# Editing a nanobody against deoxyribose-phosphate aldolase

The target is deoxyribose-phosphate aldolase from the Microgenomates group, possibly a single domain of it: MNSINPKVLDFANHSADATEKDIQKLCEAVLQYGFNSAFVNPIHVKLAKSYVQDKAKVGTVISFPLGQDIRDVKIHSIREAIQDGADELDVVPR

The starting binder is a 125-residue nanobody: EVQLLESGGGLVQPGGSLRLSCAASGRTSSINTEGWFRQAPGKGREFVATIIVIAGMTYYGDSVKGRFTISRDNSKNTAYLQMNSLRAEDTAVYYCAAALKIIIYFDRGNPNFYWGQGTQVTVSS

Folding the sequences together gives this model.
């Protein structure tokens, strides 16, 4: 009998036009199904964290999608996202 | 592939100090996070410390904050855990871990983690 442990899955919406309502729905699904994390754009990290709190992780992307931010901007973005509550960050390479 | 090799474990008296090393080899340019976990006898793995490679930012578990320091020599692809003011409850196997993404607090279930074999630290008089 095969099953998928939802704690190995990240559920994401980091599209360019994601709305706060989209993030709410994403976070509700993460909590309902017990997924590992909600992955969102950096501007939504704080909002996502307010929904999942300590029950799931919040992930984000850095320099998505082009990876073209200069190094100091990447570092600042990383620092700000962590301050906002990000637990995992995917840094897009150049 | 990334391979991790811990060293520096041993027997030390309470109040003593020890420095662990974790040498990374293989596809080391893909590593964005390194960290340490420990597992005491009869307990689950406990997060100890994280360093974010690009930013140099560090994070610590509550039980070791103020006593342990993680650092990294990027030219040698080696992370270090300096352990000061050691206590009997610090006795554990210490595991080095690496991730391809930035992870603030490691957990074992993520398939992008690479783990070392572990090194024993024993704090006893």
């Amino acid at each position: 009998m095969n099953s998928i442990n939802p704690k190995v899955l990240d559920f994401a919406n980091h599209s360019a036009d994601a709305t706060e309502k989209d993030i709410q729905k994403l976070c509700e699904a993460v909590l309902q199904y017990g997924f590992n994390s909600a992955f969102v754009n950096p501007i939504h990290v704080k909002l996502a964290k307010s929904y999942v709190q300590d029950k799931a992780k919040v992930g984000t992307v850095i320099s998505f999608p082009l990876g073209q931010d200069i190094r100091d901007v990447k570092i600042h973005s990383i620092r700000e996202a962590i301050q906002d509550g990000a637990d995992e960050l995917d840094v897009v390479p150049r | 592939e990334v391979q991790l090799l811990e060293s520096g474990g041993g027997l030390v008296q309470p109040g003593g100090s020890l420095r662990l090393s974790c040498a990374a080899s293989g596809r080391t340019s893909s590593i964005n996070t390194e960290g340490w976990f420990r597992q005491a006898p009869g307990k689950g793995r406990e997060f100890v410390a994280t360093i974010i490679v690009i930013a140099g930012m560090t994070y610590y578990g509550d039980s070791v904050k103020g006593r342990f320091t993680i650092s990294r020599d990027n030219s040698k692809n080696t992370a270090y855990l300096q352990m000061n003011s050691l206590r009997a409850e610090d006795t554990a196997v210490y595991y080095c871990a690496a991730a391809l993404k930035i992870i603030i607090y490691f957990d074992r279930g993520n398939p992008n983690f690479y783990w070392g074999q572990g090194t024993q630290v024993t704090v006893s008089s």

The site on the target combines a helical face (Arg71, Ile75, Ile78, Arg79, Ile82) with a loop and strand running from Asp87 to Val91. Target Asp10, Glu88 and Asp90 form an acidic cluster. The binder's CDR2 loop rests on the helix, while CDR3 pairs with the backbone of the loop and strand and reaches the acids.

All structures and binding outcomes here come from computation rather than measurement. Numbering is sequential along each chain, not by an antibody scheme. Edits are always in the binder, and each variant is compared with the parent sequence, the best design up to that point.

## CDR3 along the target strand

The first variant is I103R/G109F. Binder Ile103 lies against target Glu88, while Gly109 has no lasting partner. Predicted binding is weaker, and the parent sequence stays. The model cannot place this variant reliably, so no contacts show which edit is responsible.

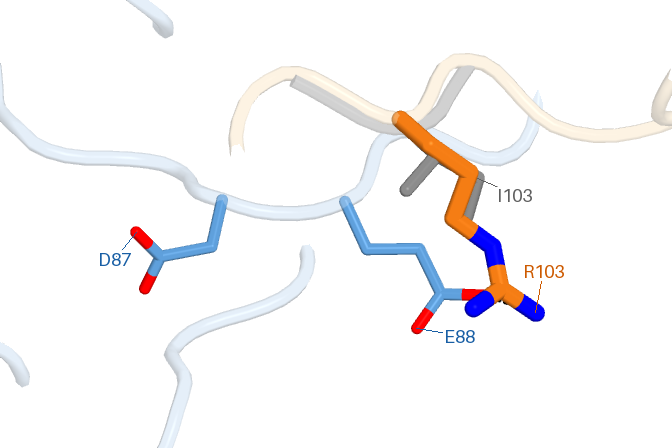
I103R near target Asp87 and Glu88, with the old side chain gray, the new one orange and target residues blue. These views use one predicted model apiece and draw its polar contacts as dashes; some don't hold up in repeat predictions, and the text doesn't count them.

I102S/I104F changes the two residues that hydrogen-bond to the target backbone at Leu89 and Asp87. Binder Ile102 also nestles among target Ile78, Leu89 and Val91, and binder Ile104 meets target Ile82 and Asp87. The modelled interaction gets much weaker, with no dependable pose. Serine may cover too little hydrophobic surface, or phenylalanine may be too bulky.

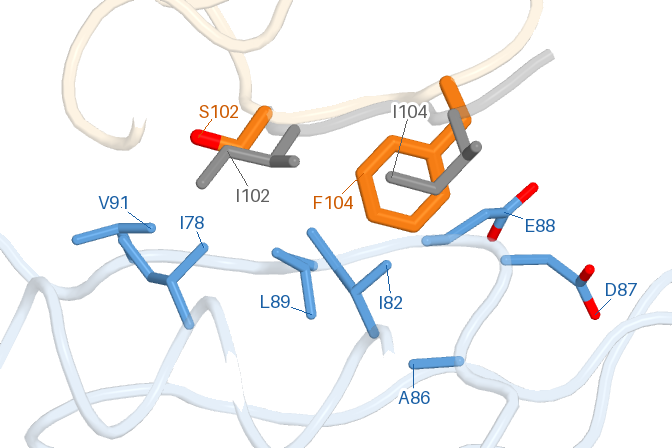
I102S/I104F beside target Ile78, Ile82, Asp87, Leu89 and Val91.

## CDR1, CDR2 and the target helix

In T33S/I54L, binder Thr33 has no regular contact, whereas Ile54 touches target Ile75 and makes a backbone hydrogen bond to target Arg71. The pair is computed to be favorable and becomes the parent sequence. Leu54 lacks that bond but spreads across target Arg71, Ile75 and Ile78, and binder Pro111 now meets target Val8. Broader packing may help, although Ser33, still without a partner, could act indirectly.

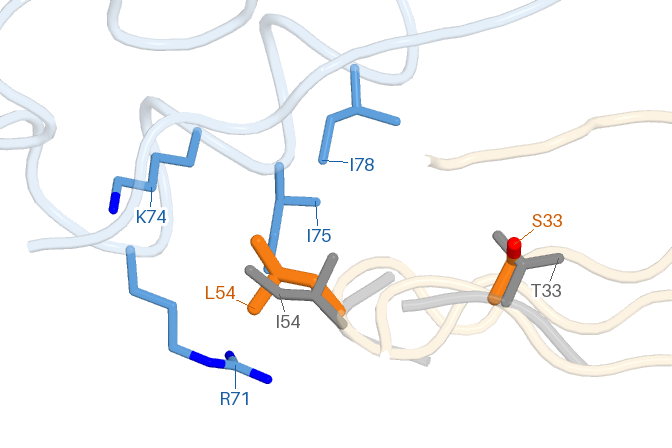
T33S/I54L with target Arg71, Lys74, Ile75 and Ile78.

N32Y/M57Q replaces binder Asn32, which grazes target Val91, and binder Met57, which rests on target Arg79 and Ile82. The modelled interaction gets weaker. Tyr32 makes fuller contact with the valine, but Gln57 only brushes methionine's partners. A polar amide probably covers this part of the helix less well.

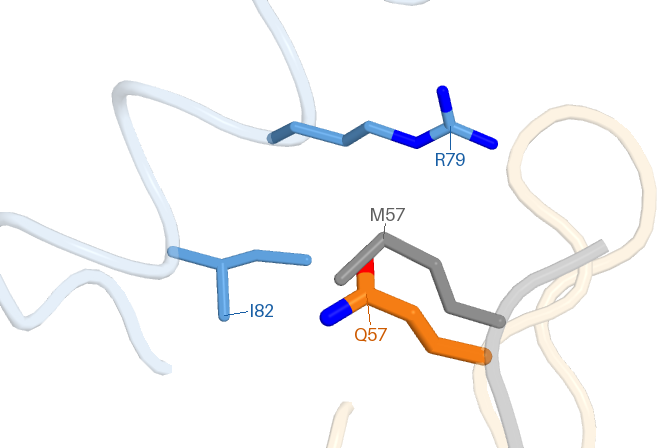
M57Q next to target Arg79 and Ile82.

M57Y/I104N edits two binder residues that share target Ile82, one from CDR2 and one from CDR3. Predicted binding is far weaker, and no reliable arrangement emerges. A rigid ring at 57 or a polar group at 104 could each disturb packing around that isoleucine.

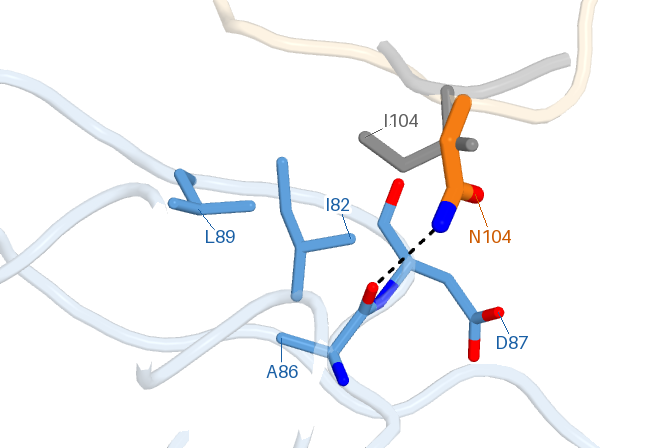
I104N among target Ile82, Ala86, Asp87 and Leu89.

With N32V/M57W, the contacts involved are again the light one on target Val91 and those on target Arg79 and Ile82. The combination is computed to be strongly unfavorable. Its pose is uncertain, so crowding by tryptophan is only one possible explanation.

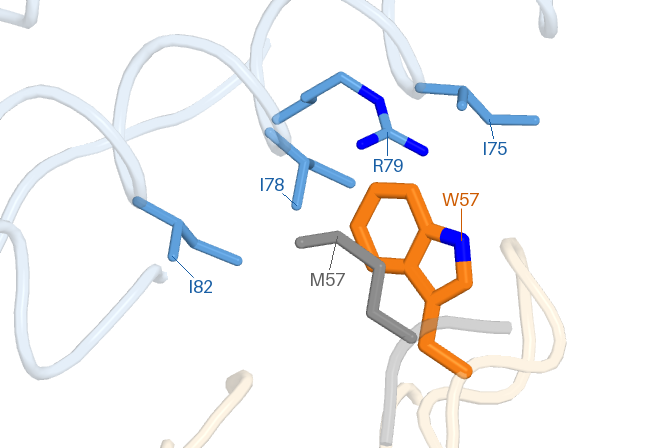
M57W at target Ile75, Ile78, Arg79 and Ile82.

L54T/M57V exchanges two binder side chains that together span the target helix from Arg71 to Ile82. The modelled interaction becomes much weaker, and the binder cannot be placed with confidence. Both replacements are shorter and branch near the backbone, so they may fail to reach the helix.

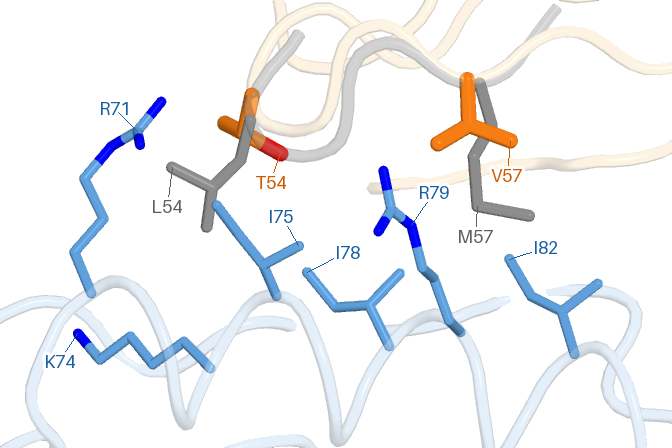
L54T/M57V along target Arg71, Ile75, Ile78, Arg79 and Ile82.

## The acidic cluster and its surroundings

Next comes A55G/K101L. In the parent sequence, binder Ala55 makes a backbone hydrogen bond to target Arg79, and binder Lys101 forms salt bridges with target Asp10 and Glu88 while leaning on Asp90. Predicted binding is stronger, and both edits are carried forward. Gly55 skims target Arg71 and Ile75, and Leu101 keeps only target Asp90. Binder Met57 and Ile103 also lose target Ile82 and Glu88, respectively. These contacts do not explain the gain, though glycine might let CDR2 relax.

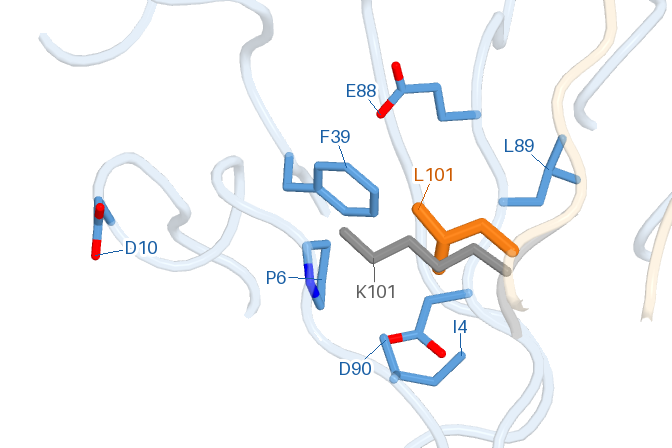
K101L facing target Asp10, Phe39, Glu88 and Asp90.

I104K/N112E introduces opposite charges. Binder Ile104 currently touches target Ile82, Asp87 and Leu89, while binder Asn112 has no stable contact. The result is a much weaker modelled interaction. The binder shifts, and Glu112 finds no partner. Lys104 retains the backbone bond but packs only against target Ile82, which suggests that a long, charged side chain suits this spot poorly.

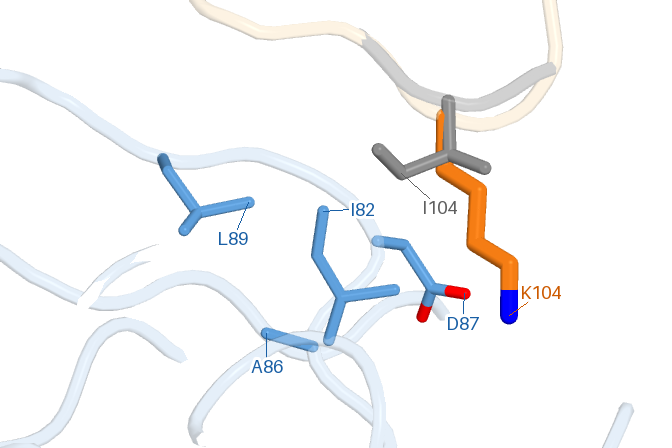
I104K near target Ile82, Asp87 and Leu89.

L101R/I104V alters the leucine on target Asp90 and the isoleucine on target Ile82, Asp87 and Leu89. The modelled interaction gets stronger, making this the parent sequence. Arg101 forms salt bridges with target Asp10, Glu88 and Asp90 and lies against Phe39. Val104 keeps the backbone bond and gives up only target Leu89, while binder Ile103 regains target Glu88. Arginine's broad, positive guanidinium group plausibly suits the clustered acids, but valine may contribute too.

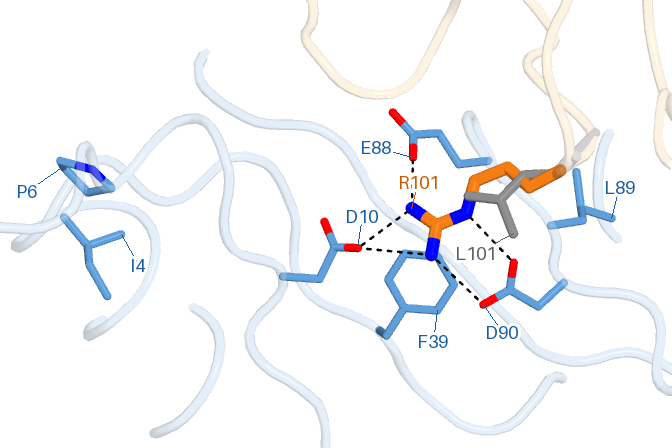
L101R with target Asp10, Phe39, Glu88 and Asp90.

In E34M/N110L, binder Glu34 has no steady partner, and Asn110 hydrogen-bonds to target Glu88. Predicted binding is about the same, so the parent sequence is retained. Met34 also stays unengaged, while Leu110 trades the bond for packing on target Asn36, perhaps an even exchange.

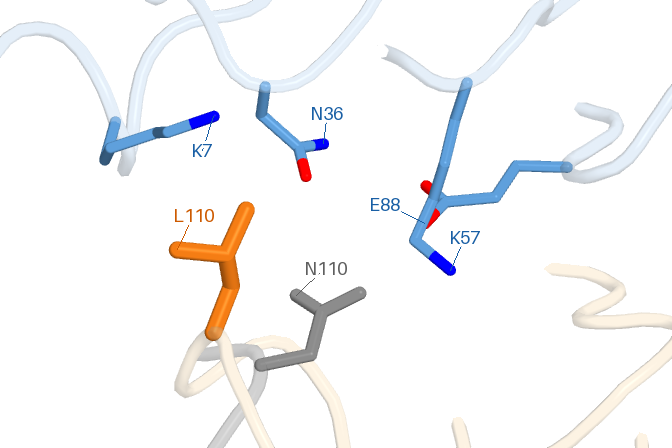
N110L beside target Asn36 and Glu88.

R101H/V104Y puts rings in place of the arginine at the acidic cluster and the valine on target Ile82 and Asp87. This is computed to be highly unfavorable, leaving no trustworthy pose. Histidine is shorter than arginine and mostly neutral, and tyrosine may be too large. Since neutral leucine was tolerated at 101, lost charge may not be the whole story.

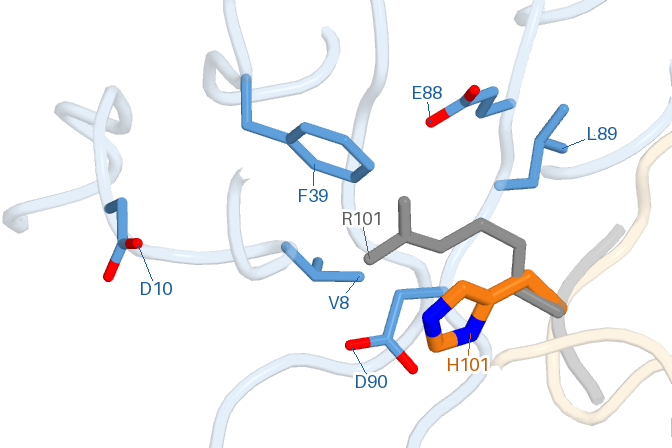
R101H near target Asp10, Phe39, Glu88 and Asp90.

## The target loop and flanking helices

G55A/V104I restores two starting residues. Binder Gly55 lightly touches target Arg71 and Ile75, and binder Val104 sits on target Ile82 and Asp87. Predicted binding is much weaker. Ile104 keeps valine's contacts, and Ala55 grazes target Ile75 and Ile78. Binder Met57 swaps target Ile78 for Ile82, and binder Arg101 adds target Leu89. Such modest changes do not explain so large a loss.

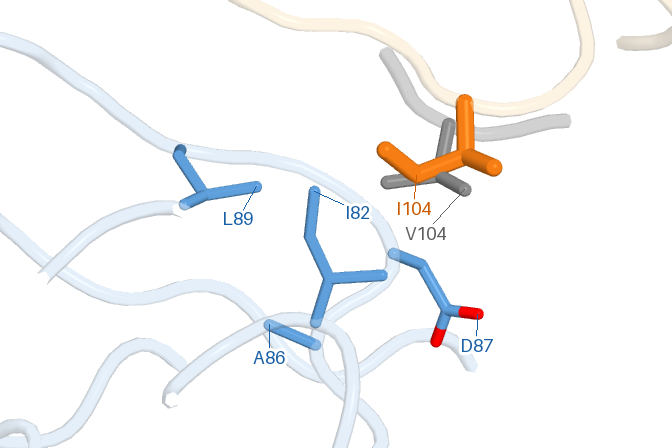
V104I against target Ile82, Ala86, Asp87 and Leu89.

I103N/Y105W changes binder Ile103, which rests on target Glu88, and binder Tyr105, which just reaches target Asp87. The modelled interaction gets far weaker. Both new residues only skim target Lys57 and Asp87, and Asn103 hardly meets target Glu88, although binder Arg101 gains target Leu89. Losing isoleucine's packing and its preference for an extended backbone may matter, as may tryptophan's bulk.

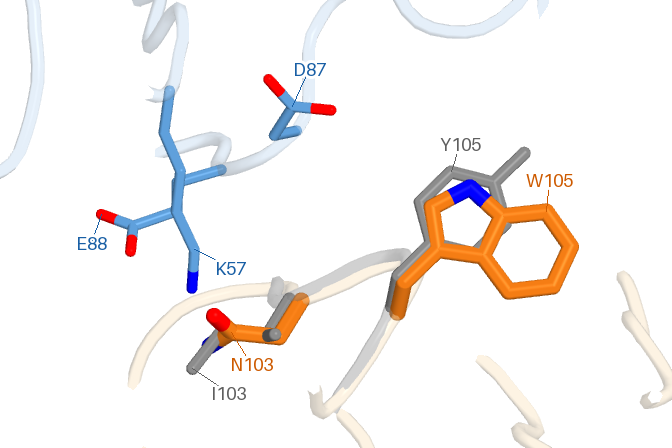
I103N/Y105W with target Lys57, Asp87 and Glu88.

G55R/P111Y replaces the glycine near target Arg71 and Ile75 and the proline on target Val8. Together the edits are computed to be very unfavorable. Tyr111 still meets the valine, and binder Leu54 and Arg101 even gain contacts. Arg55, however, lies on target Ile75 with its charge close to target Arg79, so repulsion is a plausible cause.

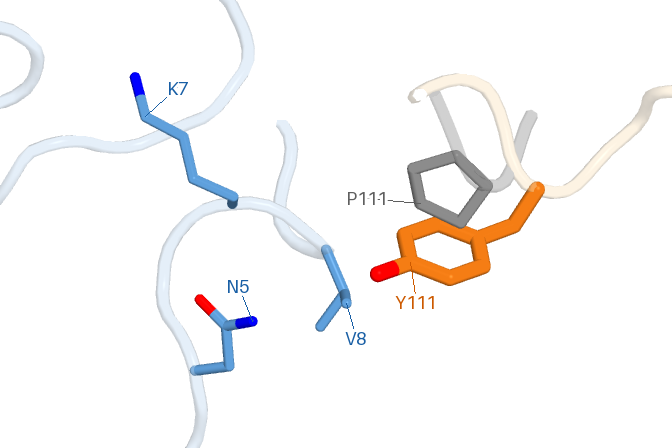
P111Y beside target Asn5, Lys7 and Val8.

L54I/N110S edits the leucine now on target Arg71, Lys74 and Ile75, and the asparagine bonded to target Glu88. The modelled interaction is essentially unchanged, and the parent sequence stands. Ile54 loses only target Lys74, while Ser110 preserves the hydrogen bond. Both replacements seem able to do much the same job as their predecessors.

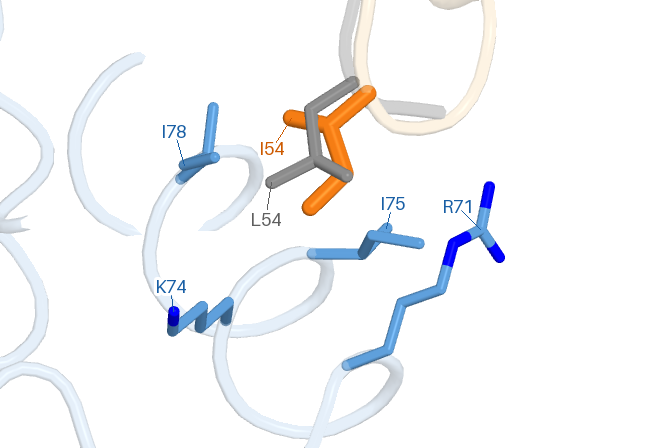
L54I along target Arg71, Lys74, Ile75 and Ile78.

## The hydrophobic patch between helix and strand

I102Q/Y105F involves binder Ile102, seated on target Ile78, Leu89 and Val91, and the tyrosine bordering target Asp87. Predicted binding is far weaker. In a shifted pose, Phe105 settles on target Ile82 and Asp87, but Gln102 scarcely reaches target Leu89. Binder Arg101 loses its salt bridge to target Asp10 and its packing on target Phe39 and Glu88. A polar residue on the hydrophobic patch may unseat its neighbors.

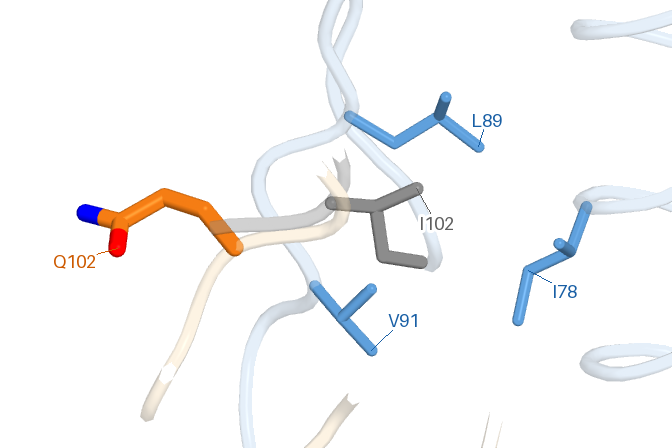
I102Q at target Ile78, Leu89 and Val91.

I102L/Y105L places leucine at the same two positions, on the patch and beside target Asp87. The modelled interaction gets much weaker. CDR3 slips along the target: binder Ile103 and Leu105 now make the backbone bonds to target Leu89 and Asp87, and Leu102 moves onto target Asp90. Binder Arg101 suffers the same losses as before. Hydrophobicity alone appears insufficient, since either isoleucine's shape matters or Leu105 encourages the other alignment.

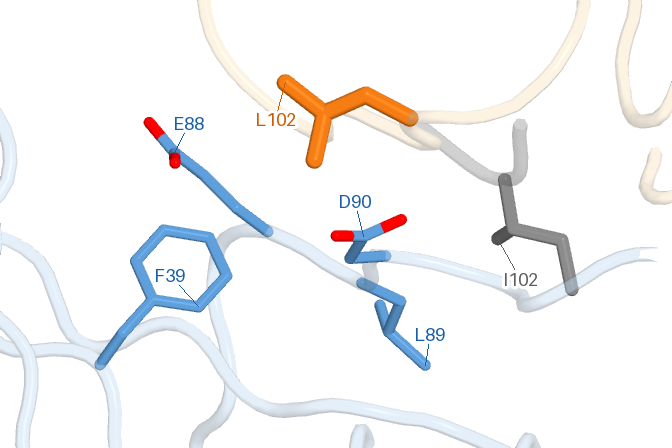
I102L near target Phe39, Glu88, Leu89 and Asp90, with the old binder overlaid on the new pose.

I102S/P111G changes the isoleucine on the patch and the proline on target Val8. The pair is computed to be strongly unfavorable. Ser102 keeps its backbone bond and contact with target Leu89 but loses target Ile78 and Val91, while Gly111 has no lasting contact. Binder Leu54 picks up target Ile78, apparently too little to offset the lost nonpolar packing or a more flexible loop.

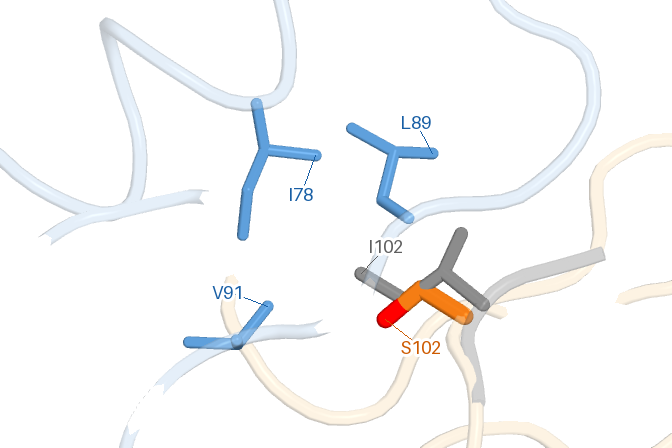
I102S with target Ile78, Leu89 and Val91.

## The whole interface

The best design carries T33S/I54L/A55G/K101R/I104V, and its predicted binding is far stronger than that of the start, with a confidently modelled interface: EVQLLESGGGLVQPGGSLRLSCAASGRTSSINSEGWFRQAPGKGREFVATIIVLGGMTYYGDSVKGRFTISRDNSKNTAYLQMNSLRAEDTAVYYCAAALRIIVYFDRGNPNFYWGQGTQVTVSS

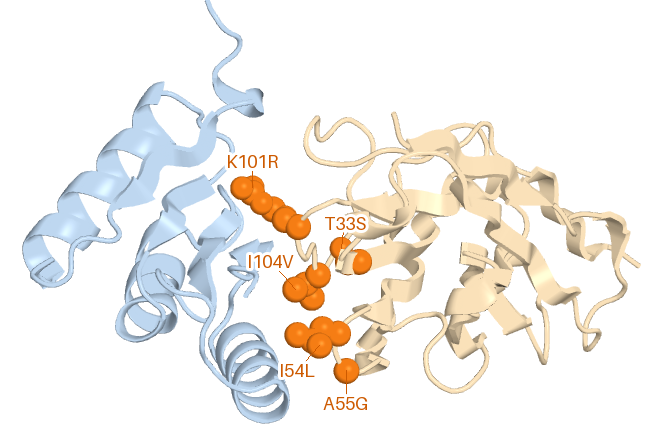
The final complex, with the target pale blue, the binder pale orange and side chains that differ from the start as orange spheres.

The predictions favor a CDR3 whose positions 102 and 104 pair with the backbone of target Leu89 and Asp87. The preferred side chains are arginine at 101 for the acidic cluster, isoleucine at 102 for the hydrophobic patch, isoleucine at 103 against target Glu88, and a compact valine at 104 against target Ile82.

On the helix, they favor leucine or isoleucine at binder position 54, glycine at 55 and a flexible, nonpolar methionine at 57, with binder Tyr59 covering target Ile82. At the rim, binder Pro111 meets target Val8, and binder Asn110 and Asn112 hydrogen-bond to target Glu88, though position 110 accepts alternatives.

The predictions argue against polar replacements at 102 to 104, aromatic rings at 57 or 104, positive charge near target Arg79, and edits that slide CDR3 along the strand. Because every variant pairs two edits, each single-position preference remains an inference.